Biochemist: The target is the transcription regulator PadR N-terminal domain-containing protein from Actinomycetes.

Its sequence is: MRRRPDTLLHIEVSILAAGVDLRREGATTFYGFSIAKEIREREGARRLTAHGTLYKALDRMERAGLLASCWEDPLVAARERRPRRRLYEVTSAGEQALAKAQAERPRSTPRPAEGLAGL

The starting minibinder is: DKEERKMEYRADGSEIVSLLSGMNLSKRDRAAMIAAGKTAEESEDEDAVLKALGILMSIYFNN

Backbone model:
């Protein structure tokens, strides 16, 4: 009956993959809108059809230890005249979960037989 | 906890409103941005703030 706690939803995989890419690009943290932008760039705008689901996924992933979060330095937010952002980063557990999820899809396809037949 | 989540949503909503304000939006989208932006900034109801943030993101992703 209950959702398996170690099964990643598609949005959760997208968040982890985008977060790792942002870190590779030099951004060690991200926030909700910034990760949405990165996912849009990676997967296309239509992939984010339920944006309220994004923030619920961030909350679940933090509670599960896949992300860590902290509040932005209040001086930064004040200088930009906006509320403080909640900053997230992918944890070691999040990286491991992403690697496992990516390894589990060797069958999504390439159907090597299809490729071979179509030479 | 709820207060922290509302603050998170408000921070993101503020950024989206700022970006949208610099865009050439339709009258419908500008009106929706203004209404959702006000809700995201002012509402004490976490679910209302989150829903408003979703509206702001939808406008952004369609423009």
């Amino acid at each position: 009956m209950r959702r398996r706690p170690d099964t990643l939803l598609h949005i959760e995989v997208s968040i982890l993959a985008a977060g790792v890419d942002l870190r590779r690009e030099g951004a060690t943290t991200f926030y909700g809108f910034s990760i949405a932008k990165e996912i849009r760039e990676r997967e296309g705008a239509r992939r984010l059809t339920a944006h309220g689901t994004l923030y619920k996924a961030l909350d679940r992933m933090e509670r599960a230890g896949l992300l860590a979060s902290c509040w932005e330095d209040p001086l930064v937010a004040a200088r930009e005249r906006r509320p403080r952002r909640r900053l997230y980063e992918v944890t070691s557990a999040g990286e491991q979960a992403l690697a496992k999820a990516q390894a589990e899809r060797p069958r999504s396809t390439p159907r090597p037989a299809e490729g071979l037949a179509g030479l | 906890d709820k207060e922290e989540r509302k603050m998170e949503y408000r921070a993101d909503g503020s950024e989206i409103v700022s970006l949208l304000s610099g865009m050439n939006l339709s009258k419908r989208d500008r009106a929706a941005m203004i209404a959702a932006g006000k809700t995201a900034e002012e509402s004490e109801d976490e679910d209302a703030v989150l829903k408003a943030l979703g509206i702001l993101m939808s406008i952004y992703f369609n423009n």

Structural biologist: Every structure and binding outcome here is a computed prediction, with nothing measured in an assay.

Biochemist: Glu8, in the binder's first helix, rests against the target's Arg86 and Tyr88 and hydrogen-bonds to the tyrosine. Does E8F improve complementarity at the interface?

Structural biologist: No, predicted binding worsens greatly, and the binder cannot be placed reliably. Phenylalanine probably fails to replace a carboxylate that accepts a hydrogen bond beside a positive charge.

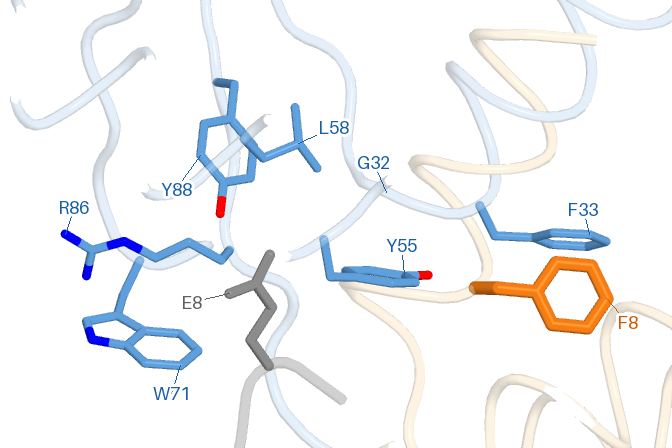
E8F is overlaid on the baseline pose, with the old side chain gray, the new one orange, and target residues, including Arg86 and Tyr88, blue. Only one of the repeated predictions is pictured each time, with dashes for its possible hydrogen bonds; the text goes by what most predictions agree on, which may be fewer bonds.

Biochemist: Arg10, on the same helix, has no consistent target contact. Is R10W an improvement or a regression?

Structural biologist: A large predicted regression, with no dependable binding arrangement. The contacts don't explain it.

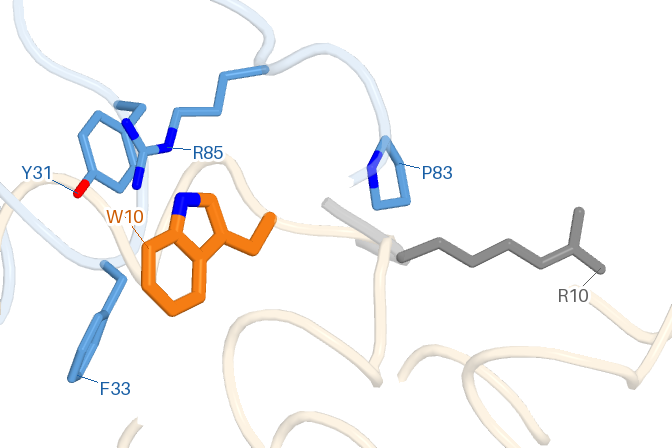
R10W is overlaid on the baseline pose, with target Tyr31, Phe33, Pro83 and Arg85.

Biochemist: Met57, in the binder's third helix, touches the target's Phe33, Ala36, His51 and Tyr55. Would M57Y make the binder better?

Structural biologist: Probably not; it looks far worse, and the modelled placement becomes uncertain. A rigid aromatic ring may be too bulky for this space.

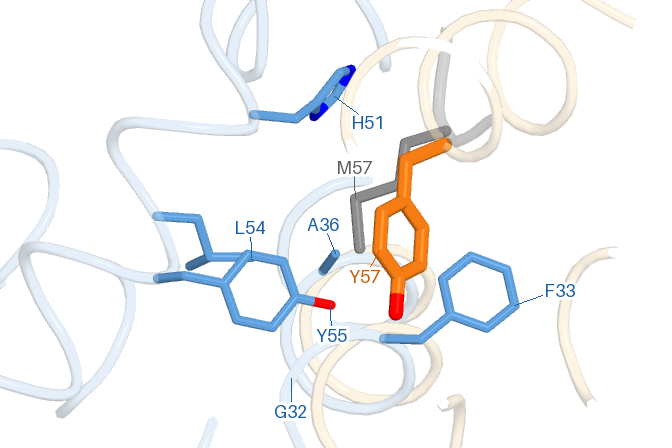
M57Y is overlaid on the baseline pose among target Phe33, Ala36, His51 and Tyr55.

Biochemist: Binder Asp12 hydrogen-bonds to the target's Tyr55 and the backbone of its Phe33. Binder Phe61 lies against target Ala36, Arg40, Ala45, Leu48 and His51. Is the effect of D12R with F61V on affinity positive, negative or null?

Structural biologist: Strongly negative in the prediction, which settles on no convincing complex. Arginine cannot accept aspartate's hydrogen bonds, and valine covers less surface than phenylalanine, so either change could be responsible.

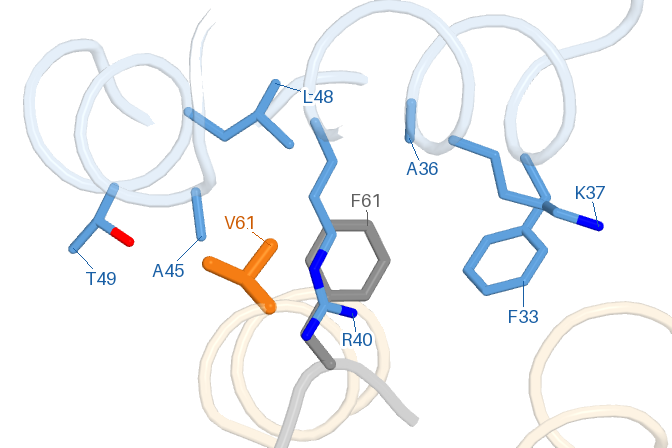
F61V is shown with target Ala36, Arg40, Ala45 and Leu48.

Biochemist: Back at binder Arg10, which lacks a regular target partner, does R10L improve the fit?

Structural biologist: No, computed binding is much worse, and the docking is again unreliable. Both hydrophobic replacements fare badly, so arginine's charge or polarity may support the binder's own structure.

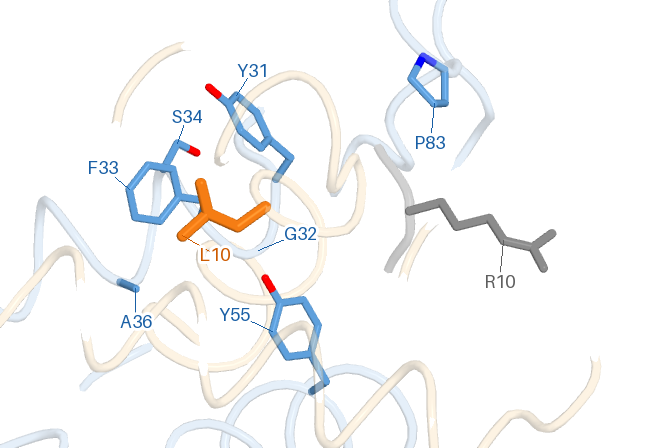
R10L is overlaid on the baseline pose, with target Tyr31, Phe33 and Pro83.

Biochemist: M57T shortens the binder side chain that meets target Phe33, Ala36, His51 and Tyr55. Improvement or regression?

Structural biologist: A predicted improvement, and it becomes the baseline. Thr57 touches only His51, while binder Phe61 gains contact with target Lys37 and a hydrogen bond from its backbone to target Arg40. Given the tyrosine result, a smaller residue may let the helix end settle against the target.

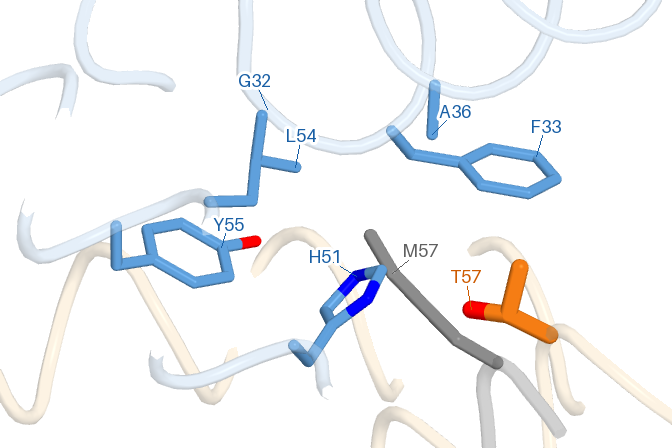
M57T is shown with target Phe33, Ala36, His51 and Tyr55.

Biochemist: Binder Phe61 now sits against target Ala36, Lys37 and Arg40. Would F61Y make the binder better?

Structural biologist: Probably not; it looks worse. Tyr61 keeps the backbone bond to Arg40, hydrogen-bonds to Ala36's backbone and touches target Leu48, but no longer packs against Ala36 or Lys37. Accommodating the hydroxyl may cost more than its new bond returns.

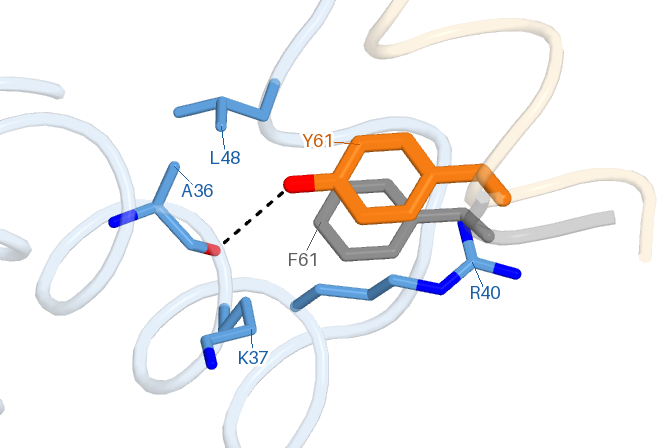
F61Y is shown with target Ala36, Lys37, Arg40 and Leu48.

Biochemist: Binder Glu15 touches target Phe33, hydrogen-bonds to Tyr31 and forms a salt bridge with Arg85, while binder Glu8 meets target Arg86 and Tyr88. What do E8F and E15M together do to affinity?

Structural biologist: The expected effect is strongly negative, with no trustworthy placement. Two carboxylates disappear from beside target arginines. E8F alone is damaging in the starting design, so the share of E15M is unknown.

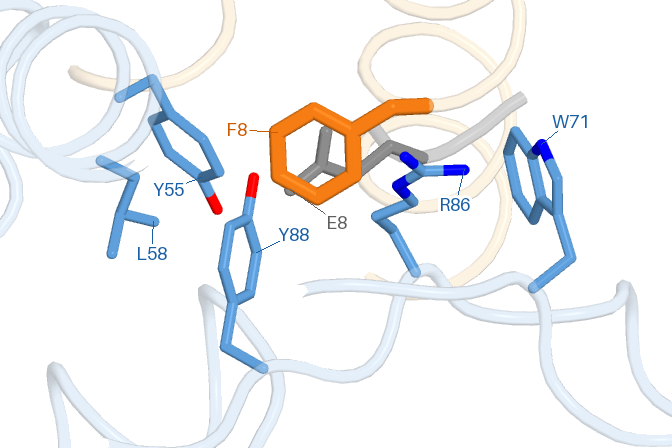
E8F is shown with target Tyr55, Trp71, Arg86 and Tyr88.

Biochemist: Ser21, late in the binder's first helix, makes no lasting target contact. Does S21K improve binding?

Structural biologist: Yes, predicted binding improves, and S21K joins M57T in the baseline. Lys21 has no lasting contact either, so the benefit may be indirect, perhaps through lysine's greater preference for helices.

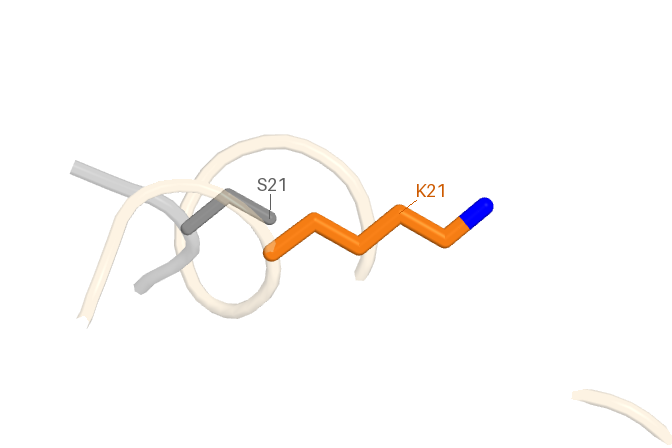
S21K is shown with no target residue near enough to draw.

Biochemist: Leu53, in the binder's third helix, leans on target His51 and Tyr55. Is L53V an improvement or a regression?

Structural biologist: A large computed regression. Val53 retains only Tyr55, the binder shifts, and its Glu8 loses packing against target Tyr55 and Tyr88, though other contacts form. Valine may be too short to hold the original seating.

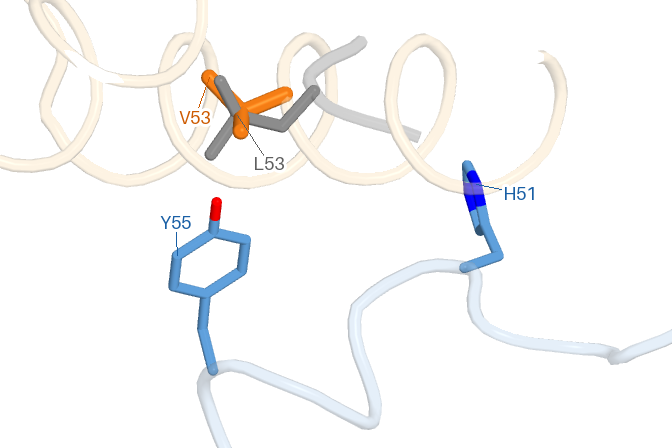
L53V is shown with target His51 and Tyr55.

Biochemist: Would L53M, replacing that same leucine against target His51 and Tyr55, make the binder better?

Structural biologist: Probably not; it looks worse. Met53 also keeps only Tyr55, and the binder moves, losing the salt bridge from its Arg5 to target Asp59. Leucine's shape seems to matter beyond its hydrophobicity.

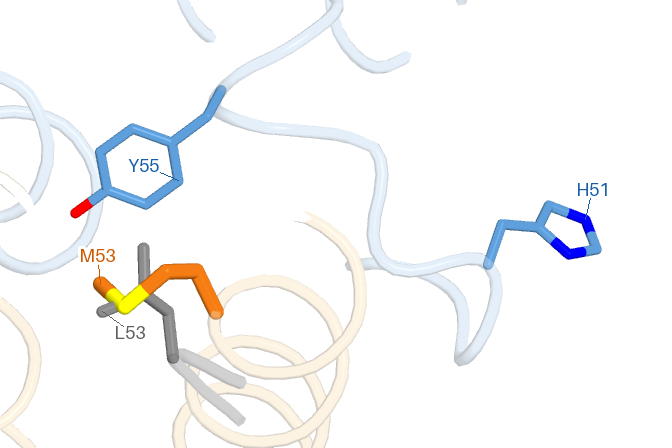
L53M is shown with target His51 and Tyr55.

Biochemist: Neither Asp1, at the binder's tip, nor Gly13, within its first helix, consistently touches the target. Is the effect of D1S with G13A positive, negative or null?

Structural biologist: Strongly positive for predicted affinity, and both enter the baseline. Neither new residue engages the target. Binder Asp12 gains contact with target Tyr31, while salt bridges from binder Arg5 and Asp47 to target Asp59 and Lys56, respectively, disappear. Alanine may steady the helix beside Asp12, but the two changes cannot be credited separately.

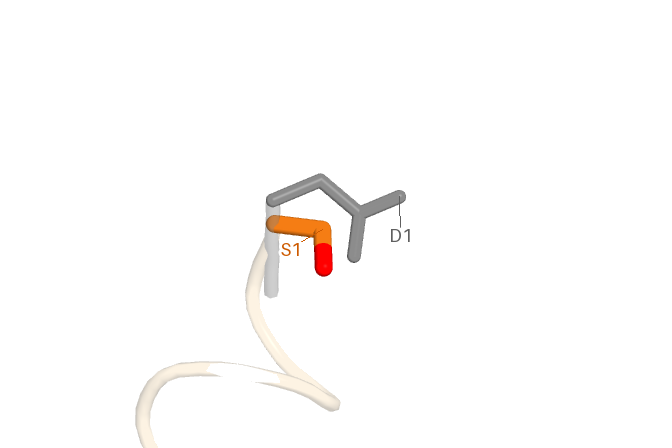
D1S is shown without target residues, none being close.

Biochemist: Binder Ile55, in the third helix, has no regular target partner. Does I55V improve complementarity?

Structural biologist: No, modelled binding is about unchanged, so the baseline stays. Valine has no partner either, and the lost methyl group appears dispensable.

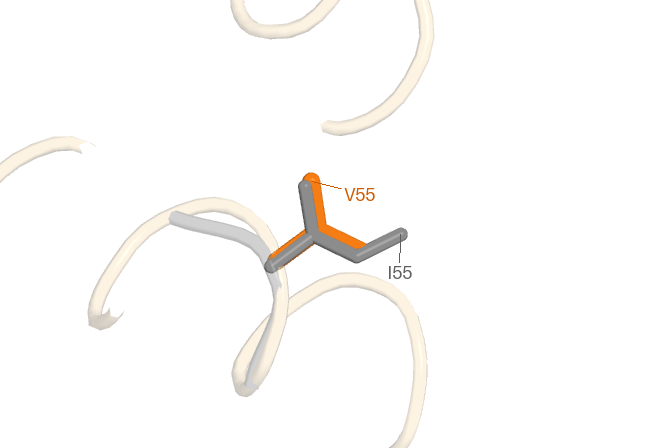
I55V is shown with no target residue in drawing range.

Biochemist: Glu44 sits in a binder loop without a persistent target contact. Is E44D an improvement or a regression?

Structural biologist: Neither; it is predicted to perform on par and isn't kept. Aspartate preserves the charge and likewise stays out of the interface.

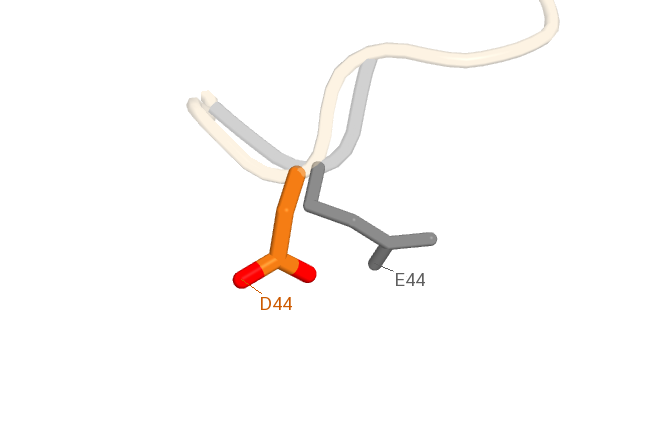
E44D is shown with no target residue nearby.

Biochemist: In the binder's first helix, Met7 touches target Trp71 and Ala11 touches target Pro83. Would M7T with A11I make the binder better?

Structural biologist: Probably not; it looks far worse. Thr7 keeps Trp71, and Ile11 reaches target Trp71, Pro83 and Arg84. However, binder Glu8 loses packing against target Tyr55, as does binder Asp12 against target Phe33. Extra bulk at position 11 could displace the helix, or two beta-branched residues could strain it.

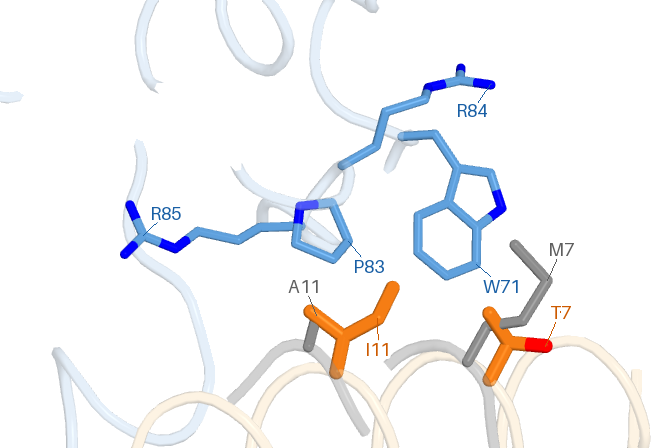
M7T and A11I are shown with target Trp71, Pro83, Arg84 and Arg85.

Biochemist: M7K replaces the same methionine against target Trp71, and T39V alters a second-helix binder residue with no stable target contact. Is their joint effect positive, negative or null?

Structural biologist: Essentially null in the prediction, so neither is retained. Val39 stays uninvolved, while Lys7 still touches Trp71, although near the like charge of target Arg84. Its long aliphatic stem may stand in for methionine.

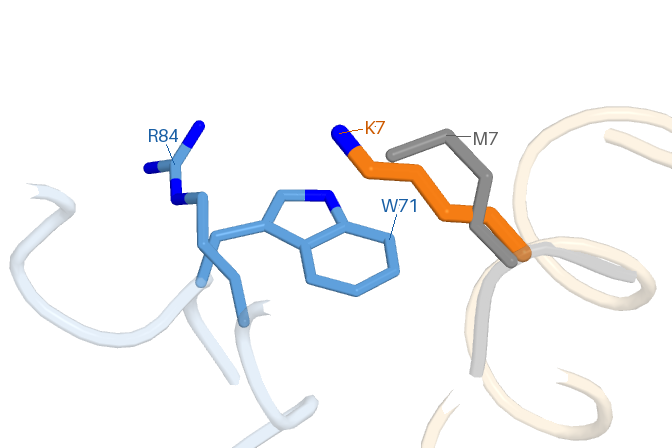
M7K is shown with target Trp71 and Arg84.

Biochemist: Binder Glu4 rests on target Trp71, and binder Ile16 on target Phe33. Do E4Q and I16Y together improve the fit?

Structural biologist: No, predicted binding worsens sharply. Both new residues keep those partners, but binder Glu8 and Asp12 again lose packing against target Tyr55 and Phe33, respectively. Tyrosine may crowd Phe33, though the lost charge at position 4 could also matter.

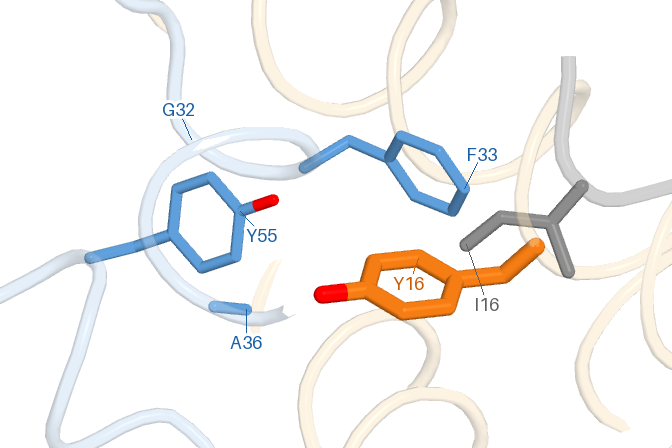
I16Y is shown with target Gly32, Phe33, Ala36 and Tyr55.

Biochemist: Gly22, toward the end of the binder's first helix, has no sustained target contact. Is G22K an improvement or a regression?

Structural biologist: Neither; computed binding is comparable, and glycine stays. Lys22 finds no target partner, and binder Asp12 loses its contact with target Tyr31 at little apparent cost.

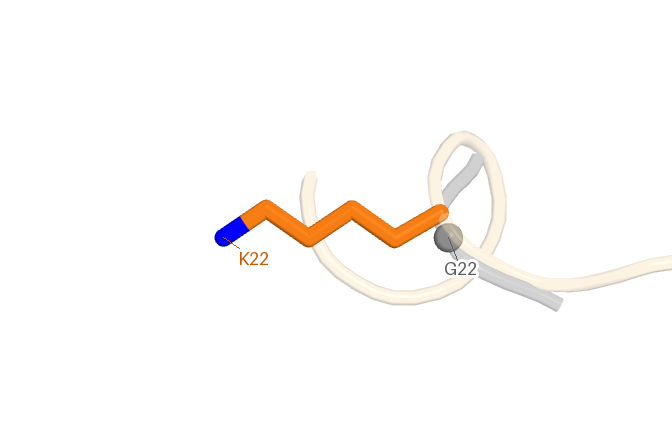
G22K is shown with no target residue close enough to include.

Biochemist: Binder Leu50 touches target Gly52 and Tyr55. Binder Phe61 touches target Ala36, Lys37, Arg40 and Leu48, with its backbone bonded to Arg40. Would L50F with F61I make the binder better?

Structural biologist: Probably not; it looks far worse. Phe50 trades Tyr55 for packing and a backbone hydrogen bond with target His51. Ile61 touches target Arg40, Arg47 and Leu48, giving up Ala36, Lys37 and the hydrogen bond. Either change might seat the third helix less favorably.

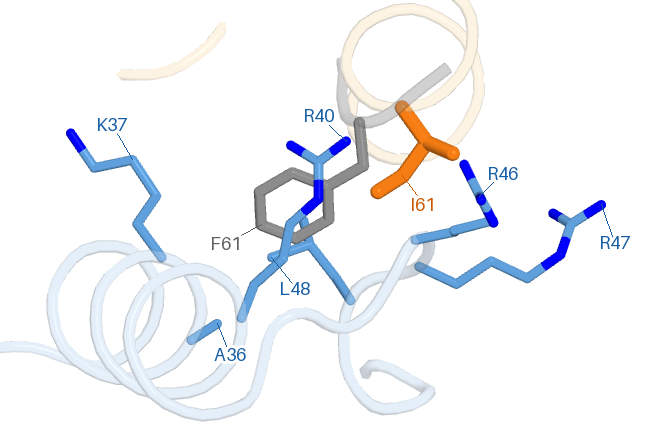
F61I is shown with target Ala36, Lys37, Arg40, Arg47 and Leu48.

Biochemist: Which design comes out best overall?

Structural biologist: The one carrying D1S, G13A, S21K and M57T. It is predicted to bind far better than the start, with a confidently modelled interface.

Its sequence is: SKEERKMEYRADASEIVSLLKGMNLSKRDRAAMIAAGKTAEESEDEDAVLKALGILTSIYFNN

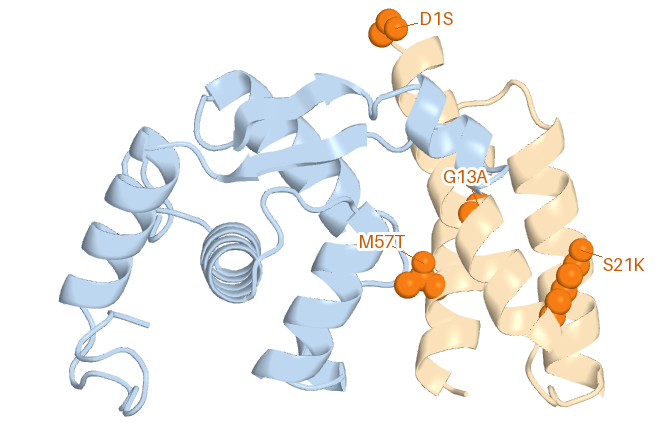
The whole final complex shows the target in pale blue and the binder in pale orange, with side chains that differ from the start as orange spheres.

Biochemist: What does this target want from a binder?

Structural biologist: The predictions favor a first helix presenting carboxylates to the target's tyrosines and arginines. Binder Glu8 meets target Arg86 and Tyr88, Asp12 bonds to target Tyr55 and the Phe33 backbone, and Glu15 pairs with target Tyr31 and Arg85. Around them, binder Ile16 and Leu19 cover target Phe33, Tyr9 meets target Tyr55, and the small Ala11 fits against target Pro83.

On the third helix, they favor leucines at 50 and 53 against target Tyr55, a small residue such as threonine at 57, Tyr60 against target Phe33 and Lys37, and phenylalanine at 61 against target Ala36, Lys37, Arg40 and Leu48. Away from the contacts, they prefer binder Lys21, and Ser1 with Ala13 as a pair.

In the binder, they disfavor phenylalanine at 8, hydrophobic replacements for Arg10, valine or methionine at 53, and tyrosine at 57 or 61. Extra bulk at 11, 16 or 50 is also suspect, though that evidence comes only from paired changes.